The target was a TIGR04255 family protein from Hymenobacter, possibly a single domain of it.

Target sequence: MNQQLAPIVGPEAASSLIRIQKAKIRECQLQAEFTEQRDPEAPTRVFTLTSPEPVHPDLQHRFARLIPHLCLLCEQLRETPDFWPDDDAPELPAHFDSFSVTGLSIGRGGGGVTLIGQRRLSGNRVLNLTSPYVAYDDETGSEYAYAGLLEAAVQEALAEVEAALRGKHRAAARQLNLFAPVAGFTALDEPFIPLSTTHA

Starting nanobody, numbered sequentially along the chain: EVQLVESGGGLVQAGGSLRLSCAASGFTVSSSPMYWYRQAPGKQRVVVASIPRSGSTEYSNSVKGRFTISRDNAKNTVYLQMNSLKPEDTAVYYCARFGREGGRAITHWGQGTQVTVSS

Computed backbone of the complex, before any changes:
Amino acid sequence: MNQQLAPIVGPEAASSLIRIQKAKIRECQLQAEFTEQRDPEAPTRVFTLTSPEPVHPDLQHRFARLIPHLCLLCEQLRETPDFWPDDDAPELPAHFDSFSVTGLSIGRGGGGVTLIGQRRLSGNRVLNLTSPYVAYDDETGSEYAYAGLLEAAVQEALAEVEAALRGKHRAAARQLNLFAPVAGFTALDEPFIPLSTTHA
Amino acid sequence: EVQLVESGGGLVQAGGSLRLSCAASGFTVSSSPMYWYRQAPGKQRVVVASIPRSGSTEYSNSVKGRFTISRDNAKNTVYLQMNSLKPEDTAVYYCARFGREGGRAITHWGQGTQVTVSS
Repeated sequence: MNQQLAPIVGPEAASSLIRIQKAKIRECQLQAEFTEQRDPEAPTRVFTLTSPEPVHPDLQHRFARLIPHLCLLCEQLRETPDFWPDDDAPELPAHFDSFSVTGLSIGRGGGGVTLIGQRRLSGNRVLNLTSPYVAYDDETGSEYAYAGLLEAAVQEALAEVEAALRGKHRAAARQLNLFAPVAGFTALDEPFIPLSTTHA
Repeated sequence: EVQLVESGGGLVQAGGSLRLSCAASGFTVSSSPMYWYRQAPGKQRVVVASIPRSGSTEYSNSVKGRFTISRDNAKNTVYLQMNSLKPEDTAVYYCARFGREGGRAITHWGQGTQVTVSS
């Protein structure tokens, strides 16, 4: 059985150029707007996709690493912290626990970003947050003090979005679910975890 | 053709220093934000330092105060000065440049240079 990831744009998708304009995670599913160009002389194709597969934990991790930027840009911290959480730290500091980044929108030419997220409030209320647009460093520099770290974090998130578009997703719980319930996911899809198995 | 070539890695005792170099060709280092990443064994590649076109450098917390990113426009080279090295700094270090033509993750990487910090 061929274990090749299922490309979104056909057999040549592994070599295609993908440019993501928007990505959101809703109910553990990726929604993306992107363009694809199969080679330098091919026409640009435009896609809007809602993936049926649950997002890979790596994509969730990379969106979570955008939370401190969302908080600073939306003035949800009273003071700029004197530190920045490392990308490889296992957890963000606890004062970020009430926040999530649910989406991002990439500026024309890839030179900036708008973050979309939420802050959980008391009483089951939710504050929806949309950051100002941040231009990283195109002409006059950025007014955002952490613009370089933001750009790096966004690029890492976009790499995981692209991987998801090319078939990377949370392994299908169907093979693991022979003896246990699905924890936190309801969708079944193609397994991509290396299994010792015939695909089913 | 854009190329990035890292050098200067090696074995060093904890508390020591190394200076990494990233020689660039095919573009001017002053016209593009430049980054240093590292990848420890079994871990994801993560950013540790950036130098934007403006020159206002930024660092991850784990290296802030110990590492300094800089560039020499005459040599078209980016540097990472690493002081007070710790065993946790052991990794392959990469320099990187992002393309500005689209929303792609990383446009250009070097081949990497190994840094090993012994205790």

All structures and outcomes described here were computed from a structural model, and none has been verified by measurement.

Predicted binding to the target after G103->W, in CDR3 of the binder, was greatly reduced. The glycine had only grazed target R19, and with tryptophan in its place the binder could not be positioned reliably. So light a contact explained little, although the large indole ring may have lacked room or altered the shape of the loop.

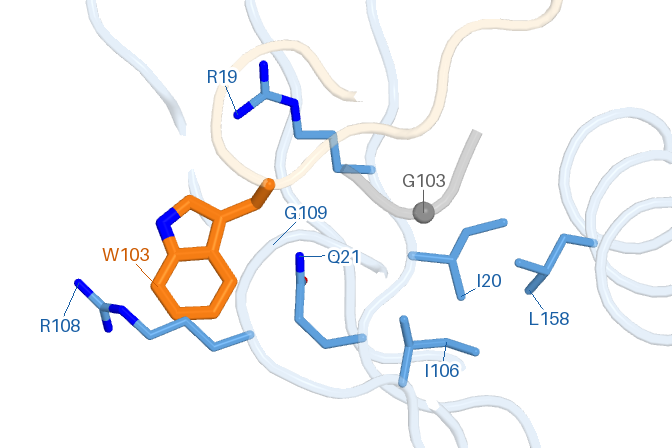
G103->W laid onto the earlier pose near target R19, I20 and R108, with the old side chain gray, the new one orange and target residues blue. These views use one predicted model apiece and draw its polar contacts as dashes; the text goes by what most predictions agree on, which may be fewer bonds.

Binding after S50->G, in CDR2 of the starting design, was predicted to be much weaker. The serine had made marginal contact with target G148 and L149, and the variant had no dependable binding pose. Glycine adds backbone freedom, so the substitution may have loosened the part of the binder facing this target helix.

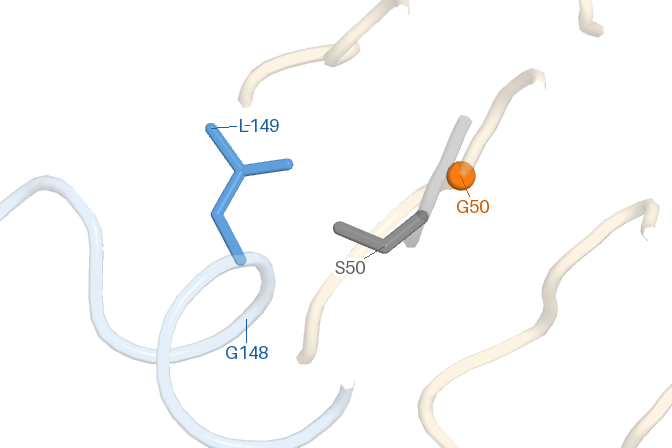
S50->G beside target G148 and L149.

In the P52->L variant, also altered in CDR2, the modelled interaction with the target was greatly strengthened. The proline had made no consistent contact, whereas the leucine lay against target D138. The binder shifted and gained hydrogen bonds from its Y35 to the backbone of target G148, from its Q44 to target D58, and from its S62 to target D87. Replacing the rigid ring with a longer side chain probably let the whole binding face settle differently. This variant became the best design so far.

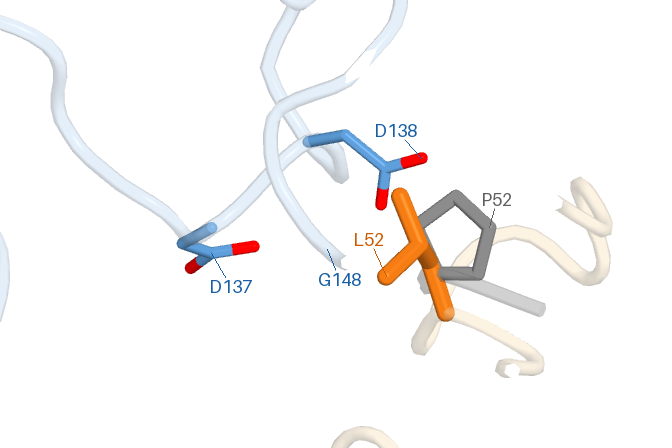
P52->L with target D137, D138 and G148.

With S54->R added in CDR2, the binder was predicted to fall far short of the best design so far. The serine had hydrogen-bonded to target D138 through both its side chain and its backbone, but the arginine only brushed target D138 and G141. The pose moved, breaking a salt bridge from binder R38 to target D87 and a hydrogen bond from binder Q44 to target R62. Although a positive charge might seem suited to this acidic loop, arginine was probably too long to fit against it.

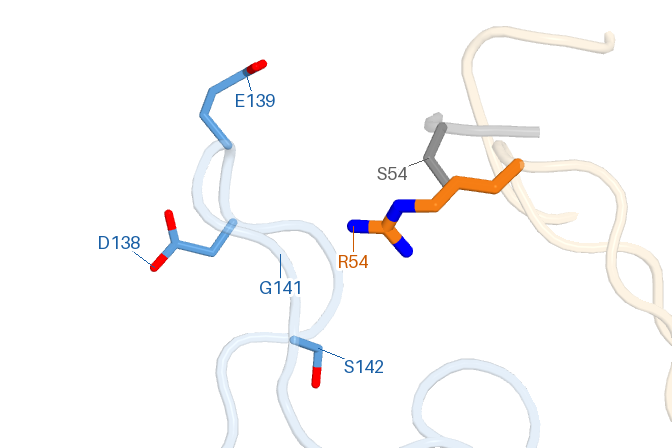
S54->R with target D138, E139, G141 and S142.

R100->Q, in CDR3, gave a much worse predicted binder. The arginine had rested against target G110 and formed a salt bridge with target E151. The glutamine instead contacted target G109 and hydrogen-bonded to its backbone, while binder Y35, R38 and Q44 lost polar contacts elsewhere. A neutral hydrogen bond was apparently a poor exchange for the charge pair.

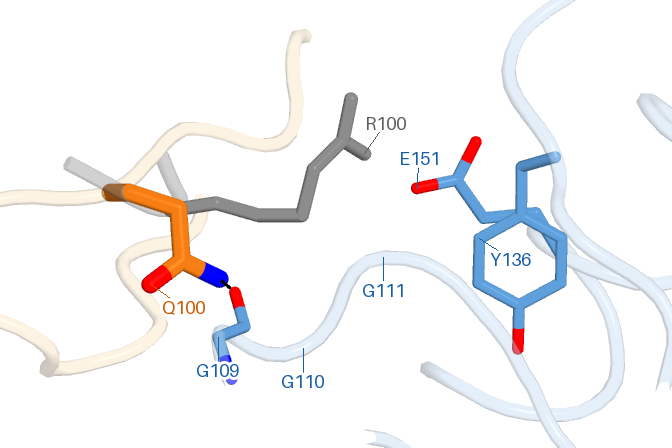
R100->Q with target G109, G110, Y136 and E151.

For E58->Y, in CDR2, the prediction was that binding went sharply down. The glutamate had fitted against target Y146, G148 and L149 and hydrogen-bonded to the backbone of target A147, G148 and L149. These last residues begin a helix, where exposed amide groups favor a negatively charged acceptor. Tyrosine probably could not cap the helix in the same way, and no reliable complex emerged.

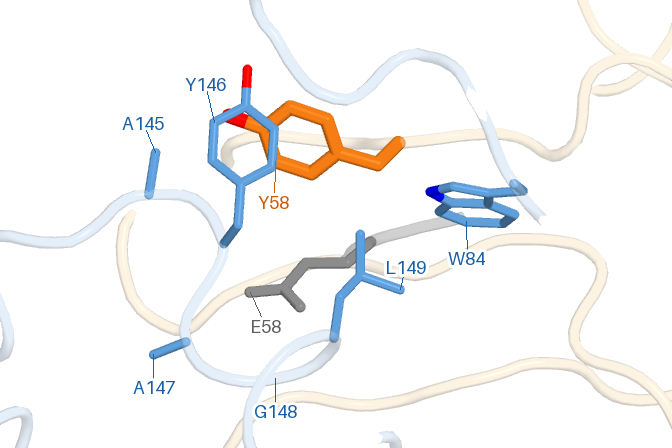
E58->Y with target W84 and A145 through L149.

Computed binding after G103->W, now made in the design carrying L52, was again greatly reduced. Here the glycine backbone had hydrogen-bonded to target R19. The tryptophan lay against target L17, Q37 and P40 in a shifted pose, and binder Q44 lost contacts with target D58 and R62. The ring thus found a surface to cover, but seemingly at the cost of displacing the framework.

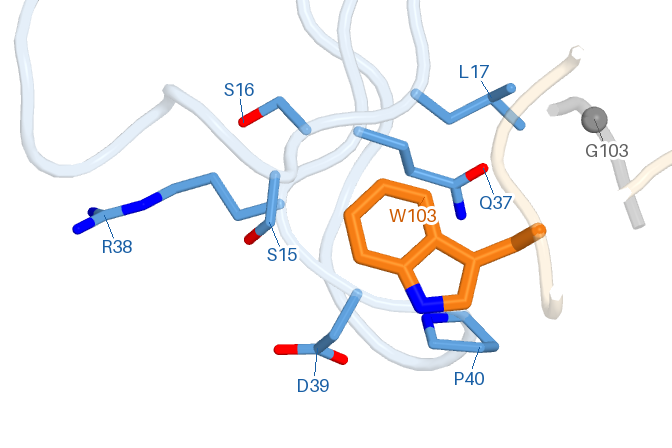
G103->W with the old binder laid onto the new pose, near target L17, Q37 and P40.

Binding after Y59->L, in CDR2, was expected to be far weaker. The tyrosine had scarcely reached target L149, yet the leucine variant could not be placed with any certainty. The contacts did not account for this loss, although the aromatic ring may have supported the binder's own fold next to E58.

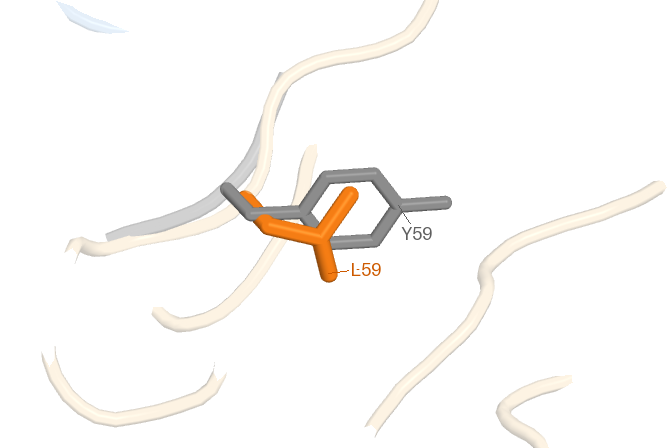
Y59->L laid onto the earlier pose, with no target residue close enough to be drawn.

In the R100->L variant, the predicted interaction was severely weakened. The substitution removed the CDR3 arginine that had touched target G110 and paired with target E151, and the binding pose became uncertain. Leucine offers a hydrophobic surface but, like glutamine, no charge, which again suggested that the salt bridge mattered.

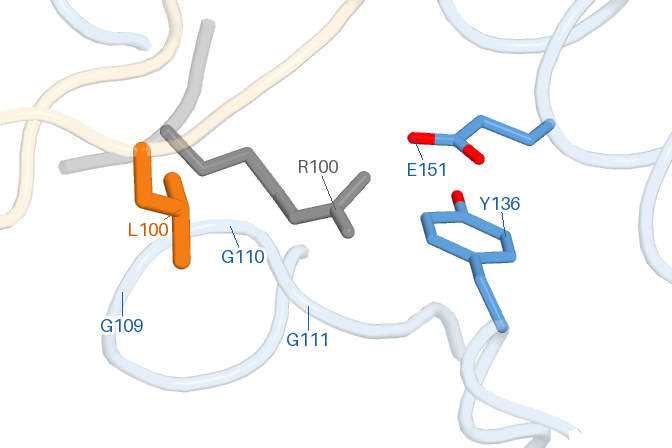
R100->L laid onto the earlier pose, near target G110, Y136 and E151.

With Y35->L in CDR1, the binder was computed to perform far below the best design so far. The tyrosine had covered target G148 and A152 while hydrogen-bonding to target E151 and the G148 backbone. The small glycine and alanine leave room for a flat ring to lie close to the helix. Leucine, shorter and without a hydroxyl, probably could not fill that role, and the variant had no well-defined pose.

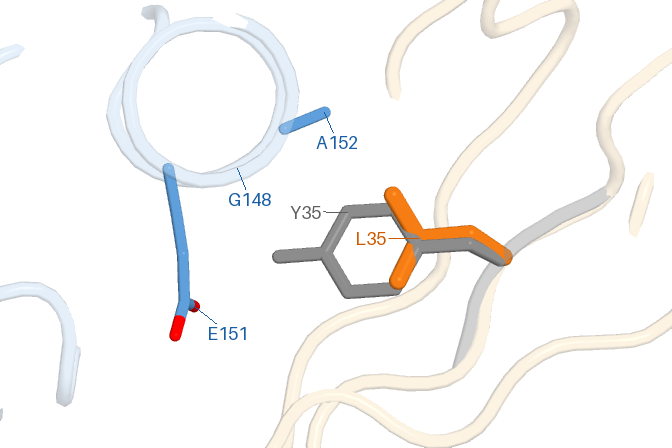
Y35->L laid onto the earlier pose, near target G148, E151 and A152.

E58->M, in CDR2, produced a much poorer binder in the prediction. The glutamate had been bonded to the backbone of target A147 through L149, and without it no trustworthy pose was found. Methionine is flexible and similar in length but lacks the carboxylate. Together with the tyrosine result, this pointed to helix capping, more than space filling, as the role of this position.

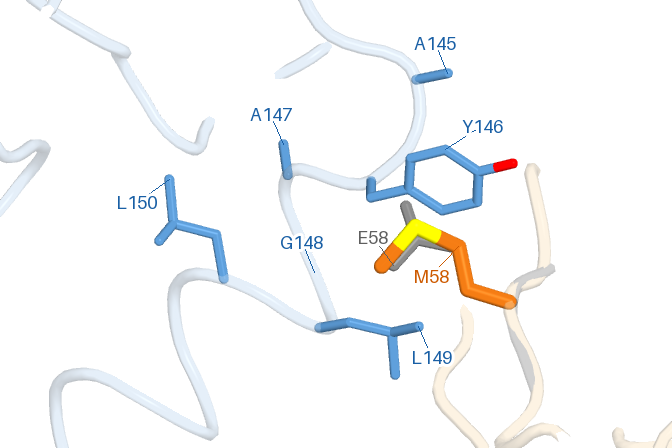
E58->M laid onto the earlier pose, near target A145 through L150.

For G99->V, in CDR3, the prediction was that binding went up. Neither glycine nor valine kept a steady contact with the target, so the effect was presumably indirect, perhaps through a stiffening of the loop by the branched side chain. The pose shifted, bringing binder L52 against target D137 and letting binder R53 hydrogen-bond with the same aspartate, although binder Q44 lost its bond to target R62. V99 was carried forward with L52.

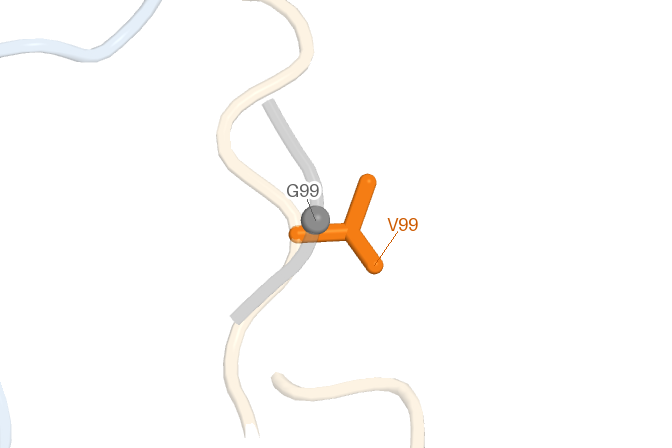
G99->V, with no target residue close enough to be drawn.

Predicted binding to the target after G102->D, also in CDR3, was improved. The glycine had formed a backbone-to-backbone hydrogen bond with target G109. The aspartate bonded to that backbone through its side chain and also nestled against the residue, while binder A105 gained contact with target L158. A short carboxylate plausibly suited the accessible backbone of this glycine-rich target loop. The variant, carrying L52, V99 and D102, became the best design so far.

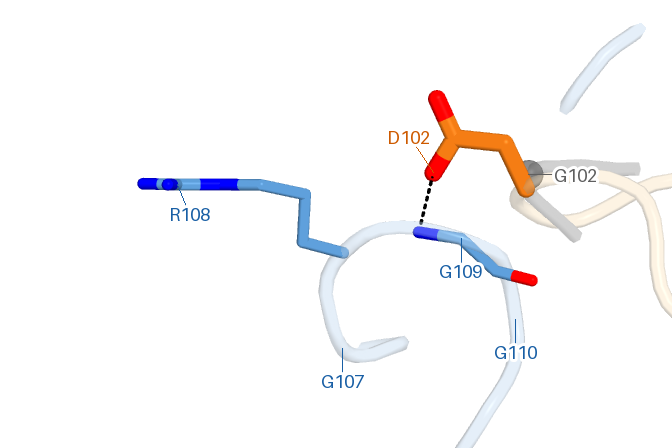
G102->D with target G107, R108, G109 and G110.

Binding after R100->N was modelled as much weaker. By this stage the CDR3 arginine lay against target Y136, hydrogen-bonded to the backbone of target D137, and formed salt bridges with target D137 and E151. The asparagine bonded instead to the backbone of target G109 and G110. Binder L52 and R53 also lost contacts with target D137, and binder E101 lost its salt bridge to target R19. Every neutral replacement tried had fared badly, implying that this acidic site favored a long, positive side chain.

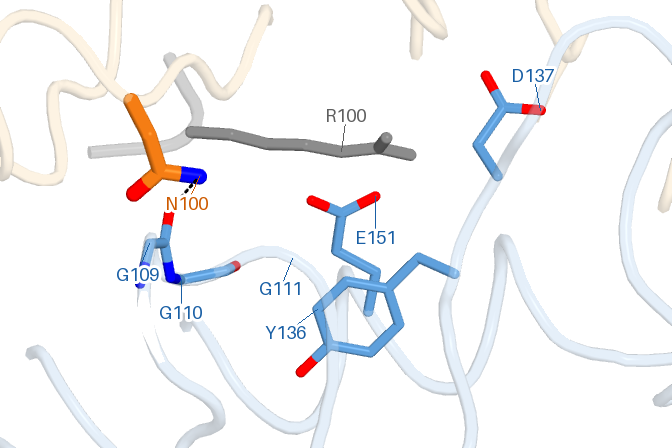
R100->N with target G109, G110, Y136, D137 and E151.

In the S54->G variant, the predicted interaction was roughly preserved. The CDR2 serine had by now come to rest against target T140, whereas the glycine only skimmed target D138 through G141. Binder R100 gained contact with target G110 but lost its bond to the target D137 backbone, and binder Y37 and V46 no longer packed against target E156 and D87, respectively. The hydroxyl seemed dispensable in this pose, consistent with bulk having caused the earlier loss with arginine. With no gain from the substitution, S54 was retained.

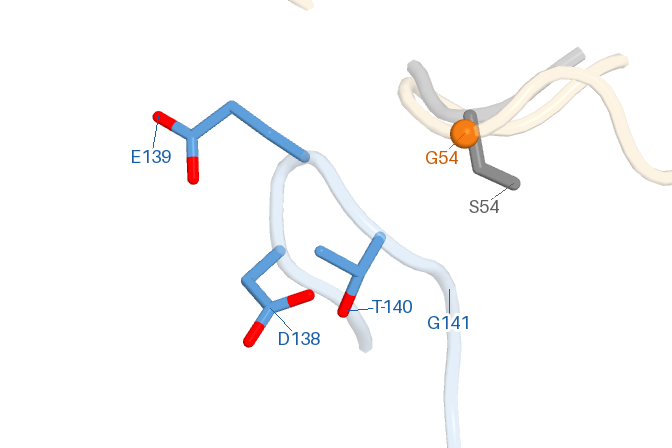
S54->G with target D138, E139, T140 and G141.

With G103->L in CDR3, the binder was predicted to trail the best design so far by a wide margin. The glycine had made a backbone-to-backbone hydrogen bond with target I20, while the leucine made only glancing contact with target R19. Binder Y35 exchanged its bond to the target G148 backbone for one to target E151, and binder K43 gained contact with target D88. However, binder R100 lost its bond to the target D137 backbone, and binder E101 its salt bridge with target R19. As with tryptophan, a bulky side chain probably kept the loop from closely approaching the target strand.

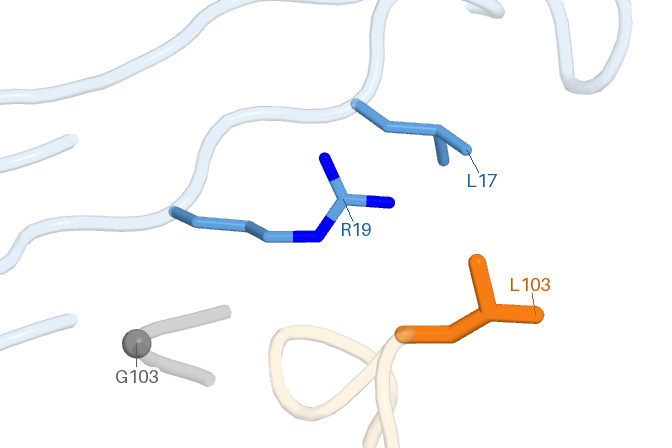
G103->L with the old binder laid onto the new pose, near target L17 and R19.

The best design overall combined P52->L, G99->V and G102->D. Its interface was modelled with confidence, and it was predicted to bind far better than the starting nanobody.

Final sequence: EVQLVESGGGLVQAGGSLRLSCAASGFTVSSSPMYWYRQAPGKQRVVVASILRSGSTEYSNSVKGRFTISRDNAKNTVYLQMNSLKPEDTAVYYCARFVREDGRAITHWGQGTQVTVSS

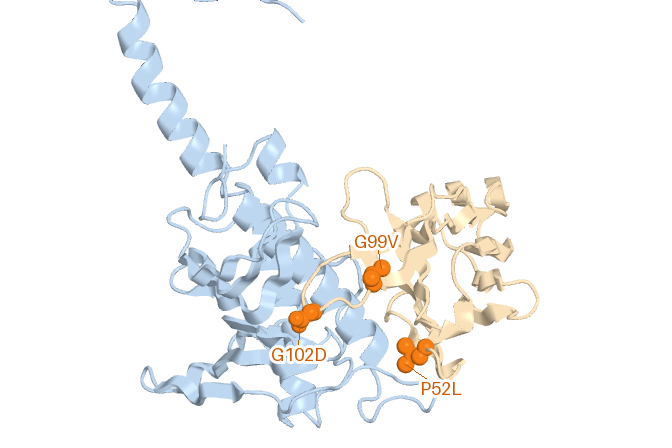
The whole final complex, with the target pale blue, the binder pale orange and the side chains that differ from the start as orange spheres.

Taken together, the predictions favored a binder anchored on the target helix that begins at A147. At binder position 58 they favored a glutamate to cap that helix, at 35 a tyrosine to lie over target G148 and A152, and at 100 an arginine to bridge target D137 and E151. Binder Y37, V47 and F98 also lined the helix, and other framework residues reached target D58, H61, D87 and D88, but none of these binder positions was varied.

Around this core, the predictions favored leucine at binder position 52 beside the target's acidic loop, a small residue at 54, valine at 99 for its apparent effect on loop shape, and aspartate at 102 against the backbone of target G109. Glycine was preferred at binder position 103, where the backbone met target I20. They argued against bulk at binder positions 54 and 103, against removing the charge at 58 or 100, and against leucine at 35. They also disfavored trimming binder S50 or Y59, whose light contacts with the target gave little warning of their predicted importance.